Substitutions in a nanobody against a Sphingomonas Tlde1 domain protein

The site on this target, a Tlde1 domain-containing protein from an unclassified Sphingomonas, mixes oily, polar and charged side chains across strands, helices and loops. A binder must bury enough surface to hold on without stranding polar groups away from water. Every structure and binding verdict here comes from computation rather than experiment.

The target sequence: MLLIQYYRRSGGLFLQQSDAKLPLGRGYSGTGSGRNNPDLSGVRNVGPIPSGRWLMRADVAASARFAKPVIGLEPLAGTATFGRSGFLVHGDNAAGDASRGCIVLSRGLRQVLSGLIAEGHDVLTVV

The starting nanobody: EVQLVESGGGVVQPGGSLRLSCVASRIISPYSFIAWYRQTPGNQRDWLATIFGGDPERYADSVKGRFTVSRDNAKNTVYLQMNSLRPEDTALYYCRDLLSKYWGQGTLVTVSS

Folding the sequences together gives this model.
Amino acid sequence: MLLIQYYRRSGGLFLQQSDAKLPLGRGYSGTGSGRNNPDLSGVRNVGPIPSGRWLMRADVAASARFAKPVIGLEPLAGTATFGRSGFLVHGDNAAGDASRGCIVLSRGLRQVLSGLIAEGHDVLTVV
Amino acid sequence: EVQLVESGGGVVQPGGSLRLSCVASRIISPYSFIAWYRQTPGNQRDWLATIFGGDPERYADSVKGRFTVSRDNAKNTVYLQMNSLRPEDTALYYCRDLLSKYWGQGTLVTVSS
Repeated sequence: MLLIQYYRRSGGLFLQQSDAKLPLGRGYSGTGSGRNNPDLSGVRNVGPIPSGRWLMRADVAASARFAKPVIGLEPLAGTATFGRSGFLVHGDNAAGDASRGCIVLSRGLRQVLSGLIAEGHDVLTVV
Repeated sequence: EVQLVESGGGVVQPGGSLRLSCVASRIISPYSFIAWYRQTPGNQRDWLATIFGGDPERYADSVKGRFTVSRDNAKNTVYLQMNSLRPEDTALYYCRDLLSKYWGQGTLVTVSS
């Protein structure tokens, strides 16, 4: 079983298989006091993406403000969203403050996720 | 599907060096993600190093400064240069592409006096 995991506190992105764990890289989610702070995942426009299972959707038609690829995130059953919506995986800005809850990853990591989605691995577990 | 074959293992004394090779049937994308792991009997495979065309190479703390991963795209080969080897580096070494579903046979490194 292959699991794609994003850890809110560290920003770490991992690929977990039954007998190996592969660190893919790091990103961030949330802003200000909410940046990488799981305690604030319930706070709209501040905290990181809520924990749970999320369906990754490749090549979403996001606004022109985000360089491709942009990956949509839809909560799966049992994922508490606290009324928050519109989560993406997208690129950073020059200031390093591009998130109000979306996961910010490098272009290379977003391309890796797109490749995983294309191979049928489209569930992201946020921890 | 990319097939990866490990080679270059052997017996060396502590403090010695070895270079392992990971030969791919093809490395087509500059974004190919290749990682090295090792395994001792009865334990999980431990991640060691990653080479990935979009980002700098990464290393586990246990091997930083001693191991270097590199790539020769013309030969479809990724290398693991292992320096200052210690007895605890004795293991079966594997390389793996991100999308591979199977492990190869590995290449055995034995560090003993």

Numbering is sequential along each chain, not by an antibody scheme. Each mutant is compared with the template, the best design so far. The first template has no reliably predicted placement, so its contacts are unknown.

Is P to F at position 56, in the binder's CDR2, a good idea or a bad one? A bad one: predicted binding drops. The placement stays uncertain, leaving no contacts to explain why.

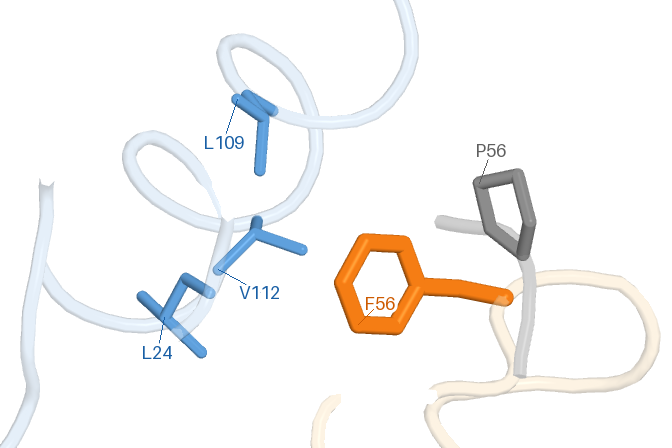
P to F at 56 near target L24, L109 and V112, with the old binder laid onto the new pose (old side chain gray, new orange, target blue). Only one of the repeated predictions is pictured each time, with dashes for its possible hydrogen bonds; some don't hold up in repeat predictions, and the text doesn't count them.

Does A to L at position 35, in CDR1, improve binding, or is it a liability? It is a predicted liability. The larger side chain may crowd its neighbors, but without a dependable pose that is a guess.

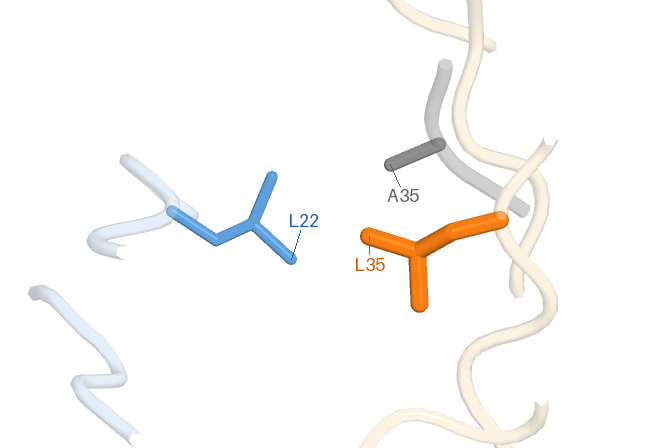
A to L at 35, with target L22.

Should L to F at position 98 with S to T at position 100, both in CDR3, count as a gain in binding? No, modelled binding is about neutral. The pose remains unresolved, and the template stays.

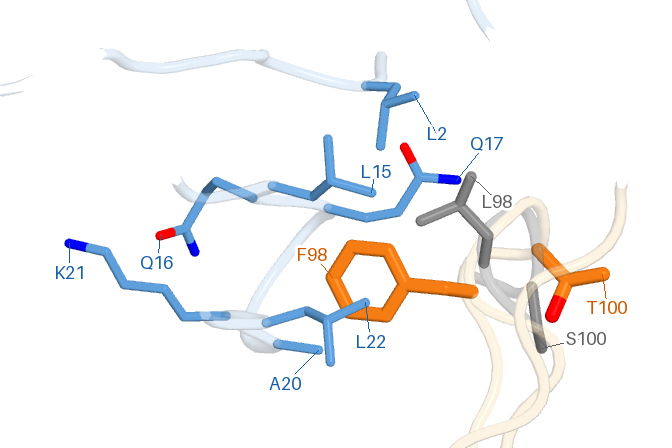
L to F at 98 and S to T at 100 near target L15, Q17, A20 and L22, with the old binder laid onto the new pose.

After R to Y at position 96 and S to D at position 100, both in CDR3, does the binder attach better? No, it is predicted to attach less well. The loop becomes more negative, but no trustworthy contacts show whether that matters.

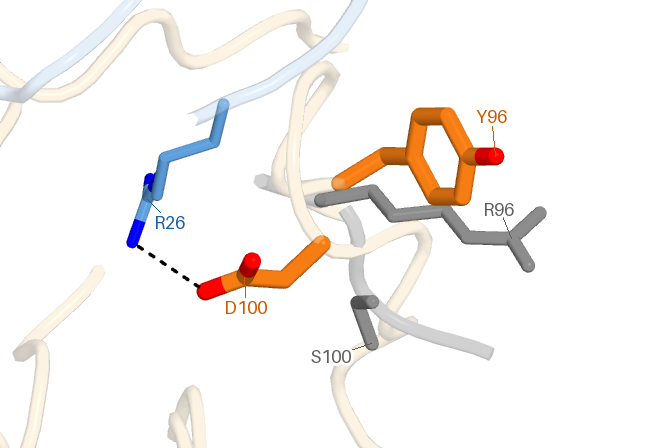
R to Y at 96 and S to D at 100 near target R26, with the old binder laid onto the new pose.

Is F to L at position 33, in CDR1, with L to F at position 98 a good idea? Yes, predicted affinity rises, and this mutant becomes the template. A credible pose emerges: binder F98 lies against target L2, L15, Q16, Q17 and A20 through L22, while binder L33 grazes target L15, L22 and L116. The ring probably buries a broad, partly oily patch. F98 brought no gain alongside T100, however, so neither substitution earns sole credit.

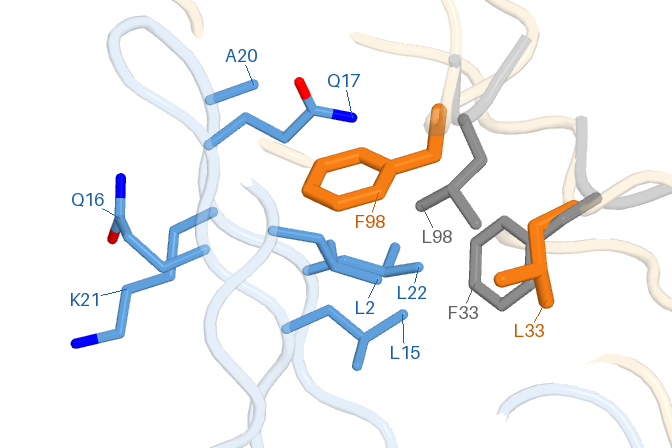
F to L at 33 and L to F at 98, with target residues including L15, Q17, A20 and L22.

Binder D55 rests against target G108, and F98 covers the patch just described. Do D to N at position 55 and F to W at position 98 help or hurt? They hurt predicted binding. The pose becomes unreliable. Tryptophan may be too bulky, though the lost charge could also be responsible.

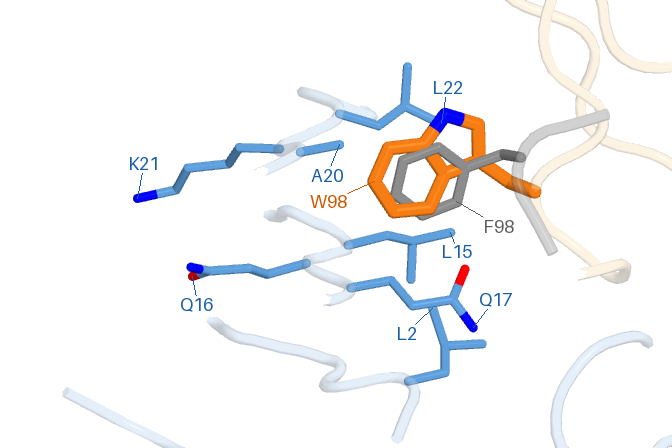
F to W at 98, with target residues including L15, Q17, A20 and L22.

Binder S32, in CDR1, has no lasting contact with the target. Is S to R at position 32 a gain-of-binding substitution? No, it loses binding in the model. The placement turns doubtful, and the contacts offer no reason; a long, charged side chain might disturb the loop itself.

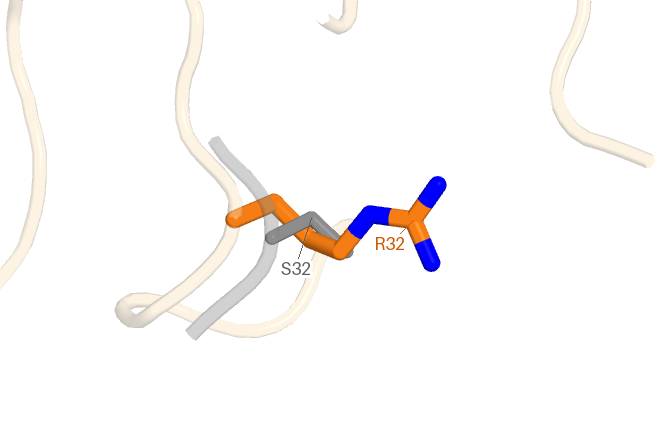
S to R at 32, with no target residue close enough to draw.

In CDR2, binder D55 touches target G108, and binder R58 hydrogen-bonds to the backbone of target L24. With D to S at position 55 and R to L at position 58, is attachment better? No, it is expected to be weaker. No clear pose survives. Leucine cannot supply arginine's hydrogen bond, which may contribute.

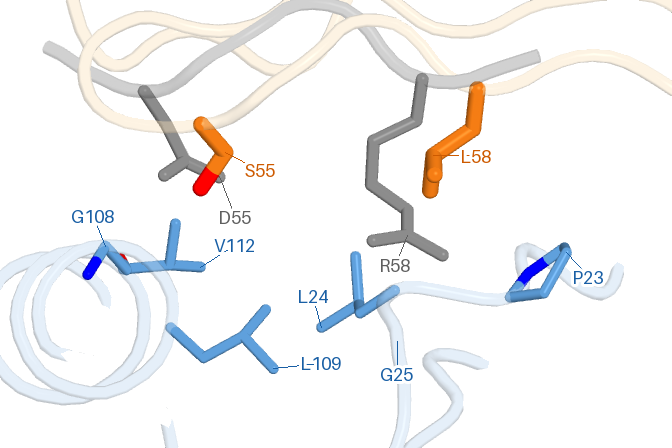
D to S at 55 and R to L at 58, with target P23, L24, G25, G108, L109 and V112.

Binder G54 brushes target Q111, and R58 has its bond to target L24. Is it wise to combine G to A at position 54 with R to M at position 58? No, computed binding drops. The placement is again uncertain, perhaps because the hydrogen bond goes or because the loop needs glycine's flexibility.

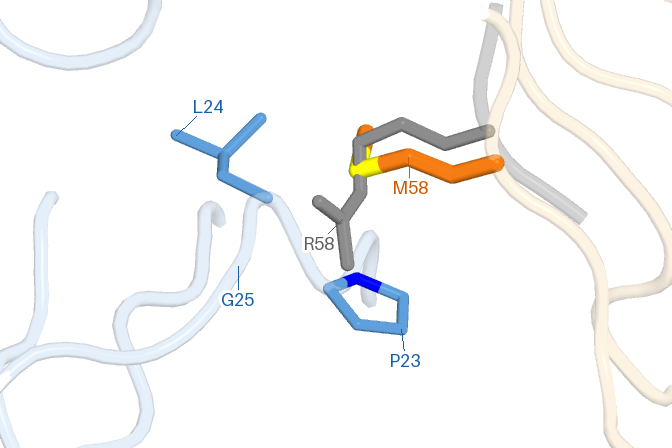
R to M at 58, with target P23, L24 and G25.

Binder L33 lightly touches target L15, L22 and L116, while binder L99 leans on target L2. Are L to Q at position 33 and L to W at position 99 an improvement or a liability? A large predicted liability. The model can no longer place the binder firmly. A polar amide among leucines is a plausible cost, as is tryptophan's bulk, and the two cannot be separated.

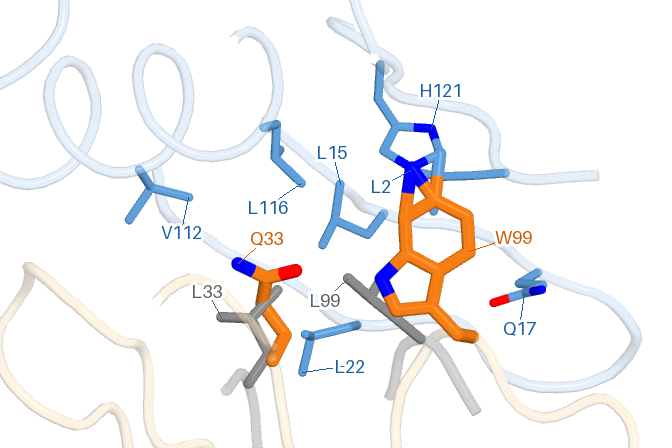
L to Q at 33 and L to W at 99, with target residues including L2, L15, L22 and L116.

Does R to M at position 58 alone, replacing the residue bonded to target L24, gain binding? No, it is predicted to lose binding. The pose is unsettled, suggesting that methionine by itself does not repay the lost hydrogen bond.

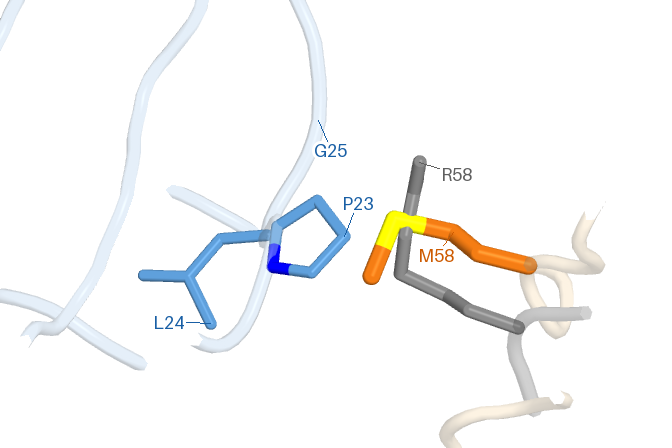
R to M at 58 alone, with target P23, L24 and G25.

Binder P56 makes no consistent target contact, and R58 bonds to target L24. After P to F at position 56 and R to M at position 58, does the binder attach better? Yes, it is predicted to, and both substitutions enter the template. F56 sits against target G108, L109 and V112, and M58 against target P23, L24 and G25. Binder Y31 also gains contact with target G115, A118 and E119.

M58 alone hurt this same template, so adding F56 makes the difference. Yet F56 hurt the starting design, which had R58, F33 and L98. Its value depends on context, and here the two nonpolar side chains probably form a shared surface spanning strand and helix.

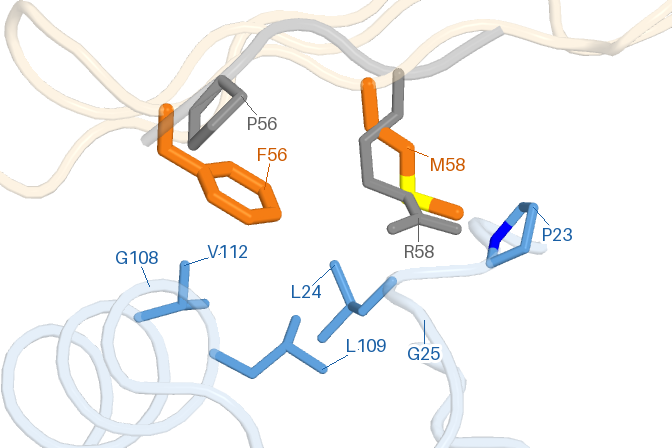
P to F at 56 and R to M at 58, with target P23, L24, G25, G108, L109 and V112.

Binder K101, in CDR3, only skims target Q17 and S18. Is K to G at position 101 a good idea or a bad one? A good one: predicted affinity rises, and G101 is kept. Glycine just grazes Q17, but binder L33 settles onto target L116. Binder F98 gains a backbone hydrogen bond to target Q17 while leaving L2, Q16 and K21. The benefit is probably indirect, with a more flexible loop seating differently.

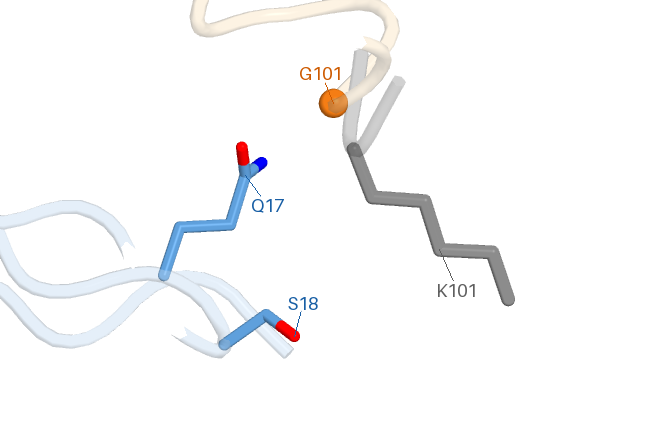
K to G at 101, with target Q17 and S18.

Binder F98 now covers target L15, Q17, A20 and L22. Does F to E at position 98 improve binding or impair it? It impairs predicted binding severely. E98 keeps only the backbone bond to Q17 and contact with L22. Binder Y37 and R96 lose hydrogen bonds to target K21 and Q17, and binder R45 loses its salt bridge to target D19. New contacts from Y37, R96 and L99 do not compensate. A carboxylate likely suits this oily patch poorly and shifts its neighbors.

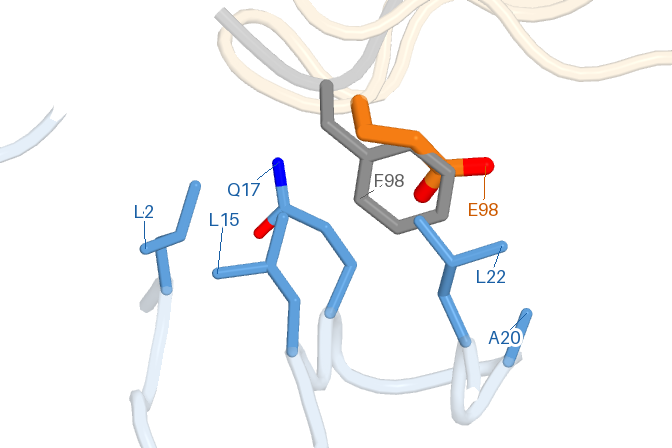
F to E at 98, with target L2, L15, Q17, A20 and L22.

In CDR2, binder F52 presses on target Q111 and V112, while E57 has no stable contact. Should F to S at position 52 with E to T at position 57 count as a gain? Yes, modelled binding improves, and both are carried forward. Neither new residue steadily touches the target. Binder F56 trades target G108 for L24, and binder L33 leaves target L116. Removing the ring may let F56 reposition, but the contacts do not clearly explain the gain or assign it to either substitution.

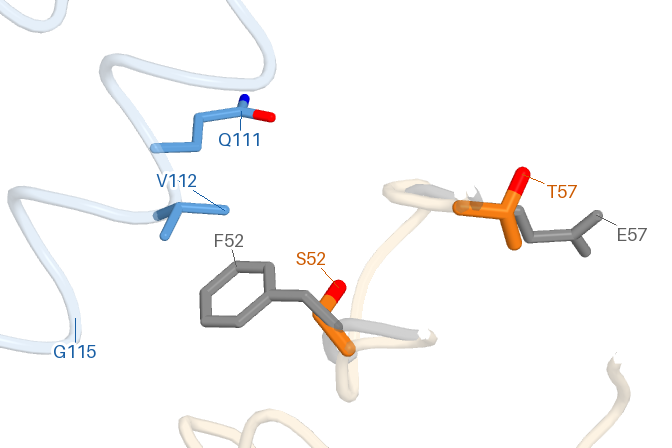
F to S at 52 and E to T at 57, with target Q111, V112 and G115.

Binder Y31 lies along target G115, A118 and E119, and F98 covers its usual patch. After Y to L at position 31 and F to L at position 98, is attachment better? No, it is predicted to be far weaker. The pose loses definition. Leucine probably covers less than either ring, though their shares of the loss are unknown.

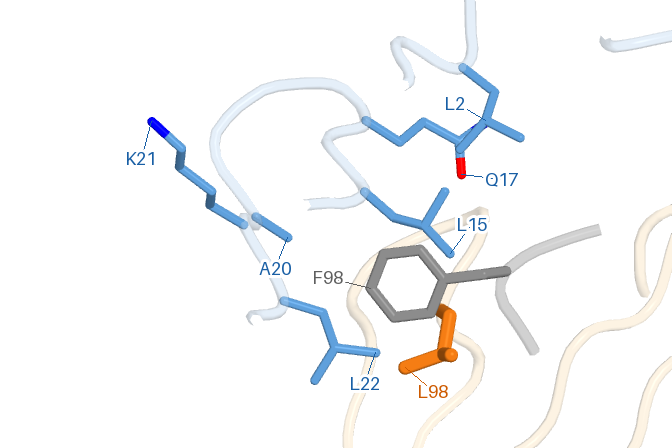
F to L at 98, with target L2, L15, Q17, A20, K21 and L22.

The best design therefore carries L33, S52, F56, T57, M58, F98 and G101. Its predicted binding is far better than the starting design's, with moderate confidence in the interface.

Its sequence: EVQLVESGGGVVQPGGSLRLSCVASRIISPYSLIAWYRQTPGNQRDWLATISGGDFTMYADSVKGRFTVSRDNAKNTVYLQMNSLRPEDTALYYCRDFLSGYWGQGTLVTVSS

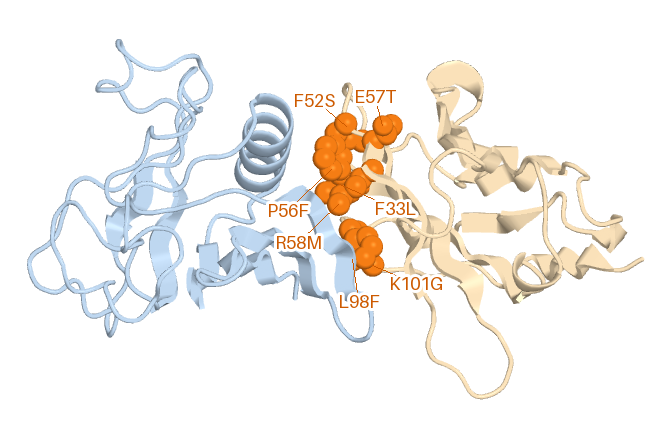
The final complex, target pale blue and binder pale orange, with side chains that differ from the start as orange spheres.

For this target, the predictions favor nonpolar cover over the strands and neighboring helix. Phenylalanine suits binder position 98, against target L15, Q17, A20 and L22. Binder L33, W47 and T50 also meet target L22, while F56 and M58 together cover target L24, reaching L109, V112 and G25. Binder Y31 lies along the helix at target G115, A118 and E119. Small residues at binder positions 52 and 101 accompany predicted gains.

Polar partners complete the modelled interface, though none was tested alone. Binder R45 and R96 form salt bridges with target D19, which also hydrogen-bonds to binder W103. Binder R96, Y37 and S29 hydrogen-bond to target Q17, the K21 backbone and E119, respectively.

The predictions argue against glutamate at binder position 98, arginine at 32, and replacing R58 without F56 in place. Tryptophan at 98 or 99, glutamine at 33 and leucine at 31 are also suspect, although each was tried only with another substitution.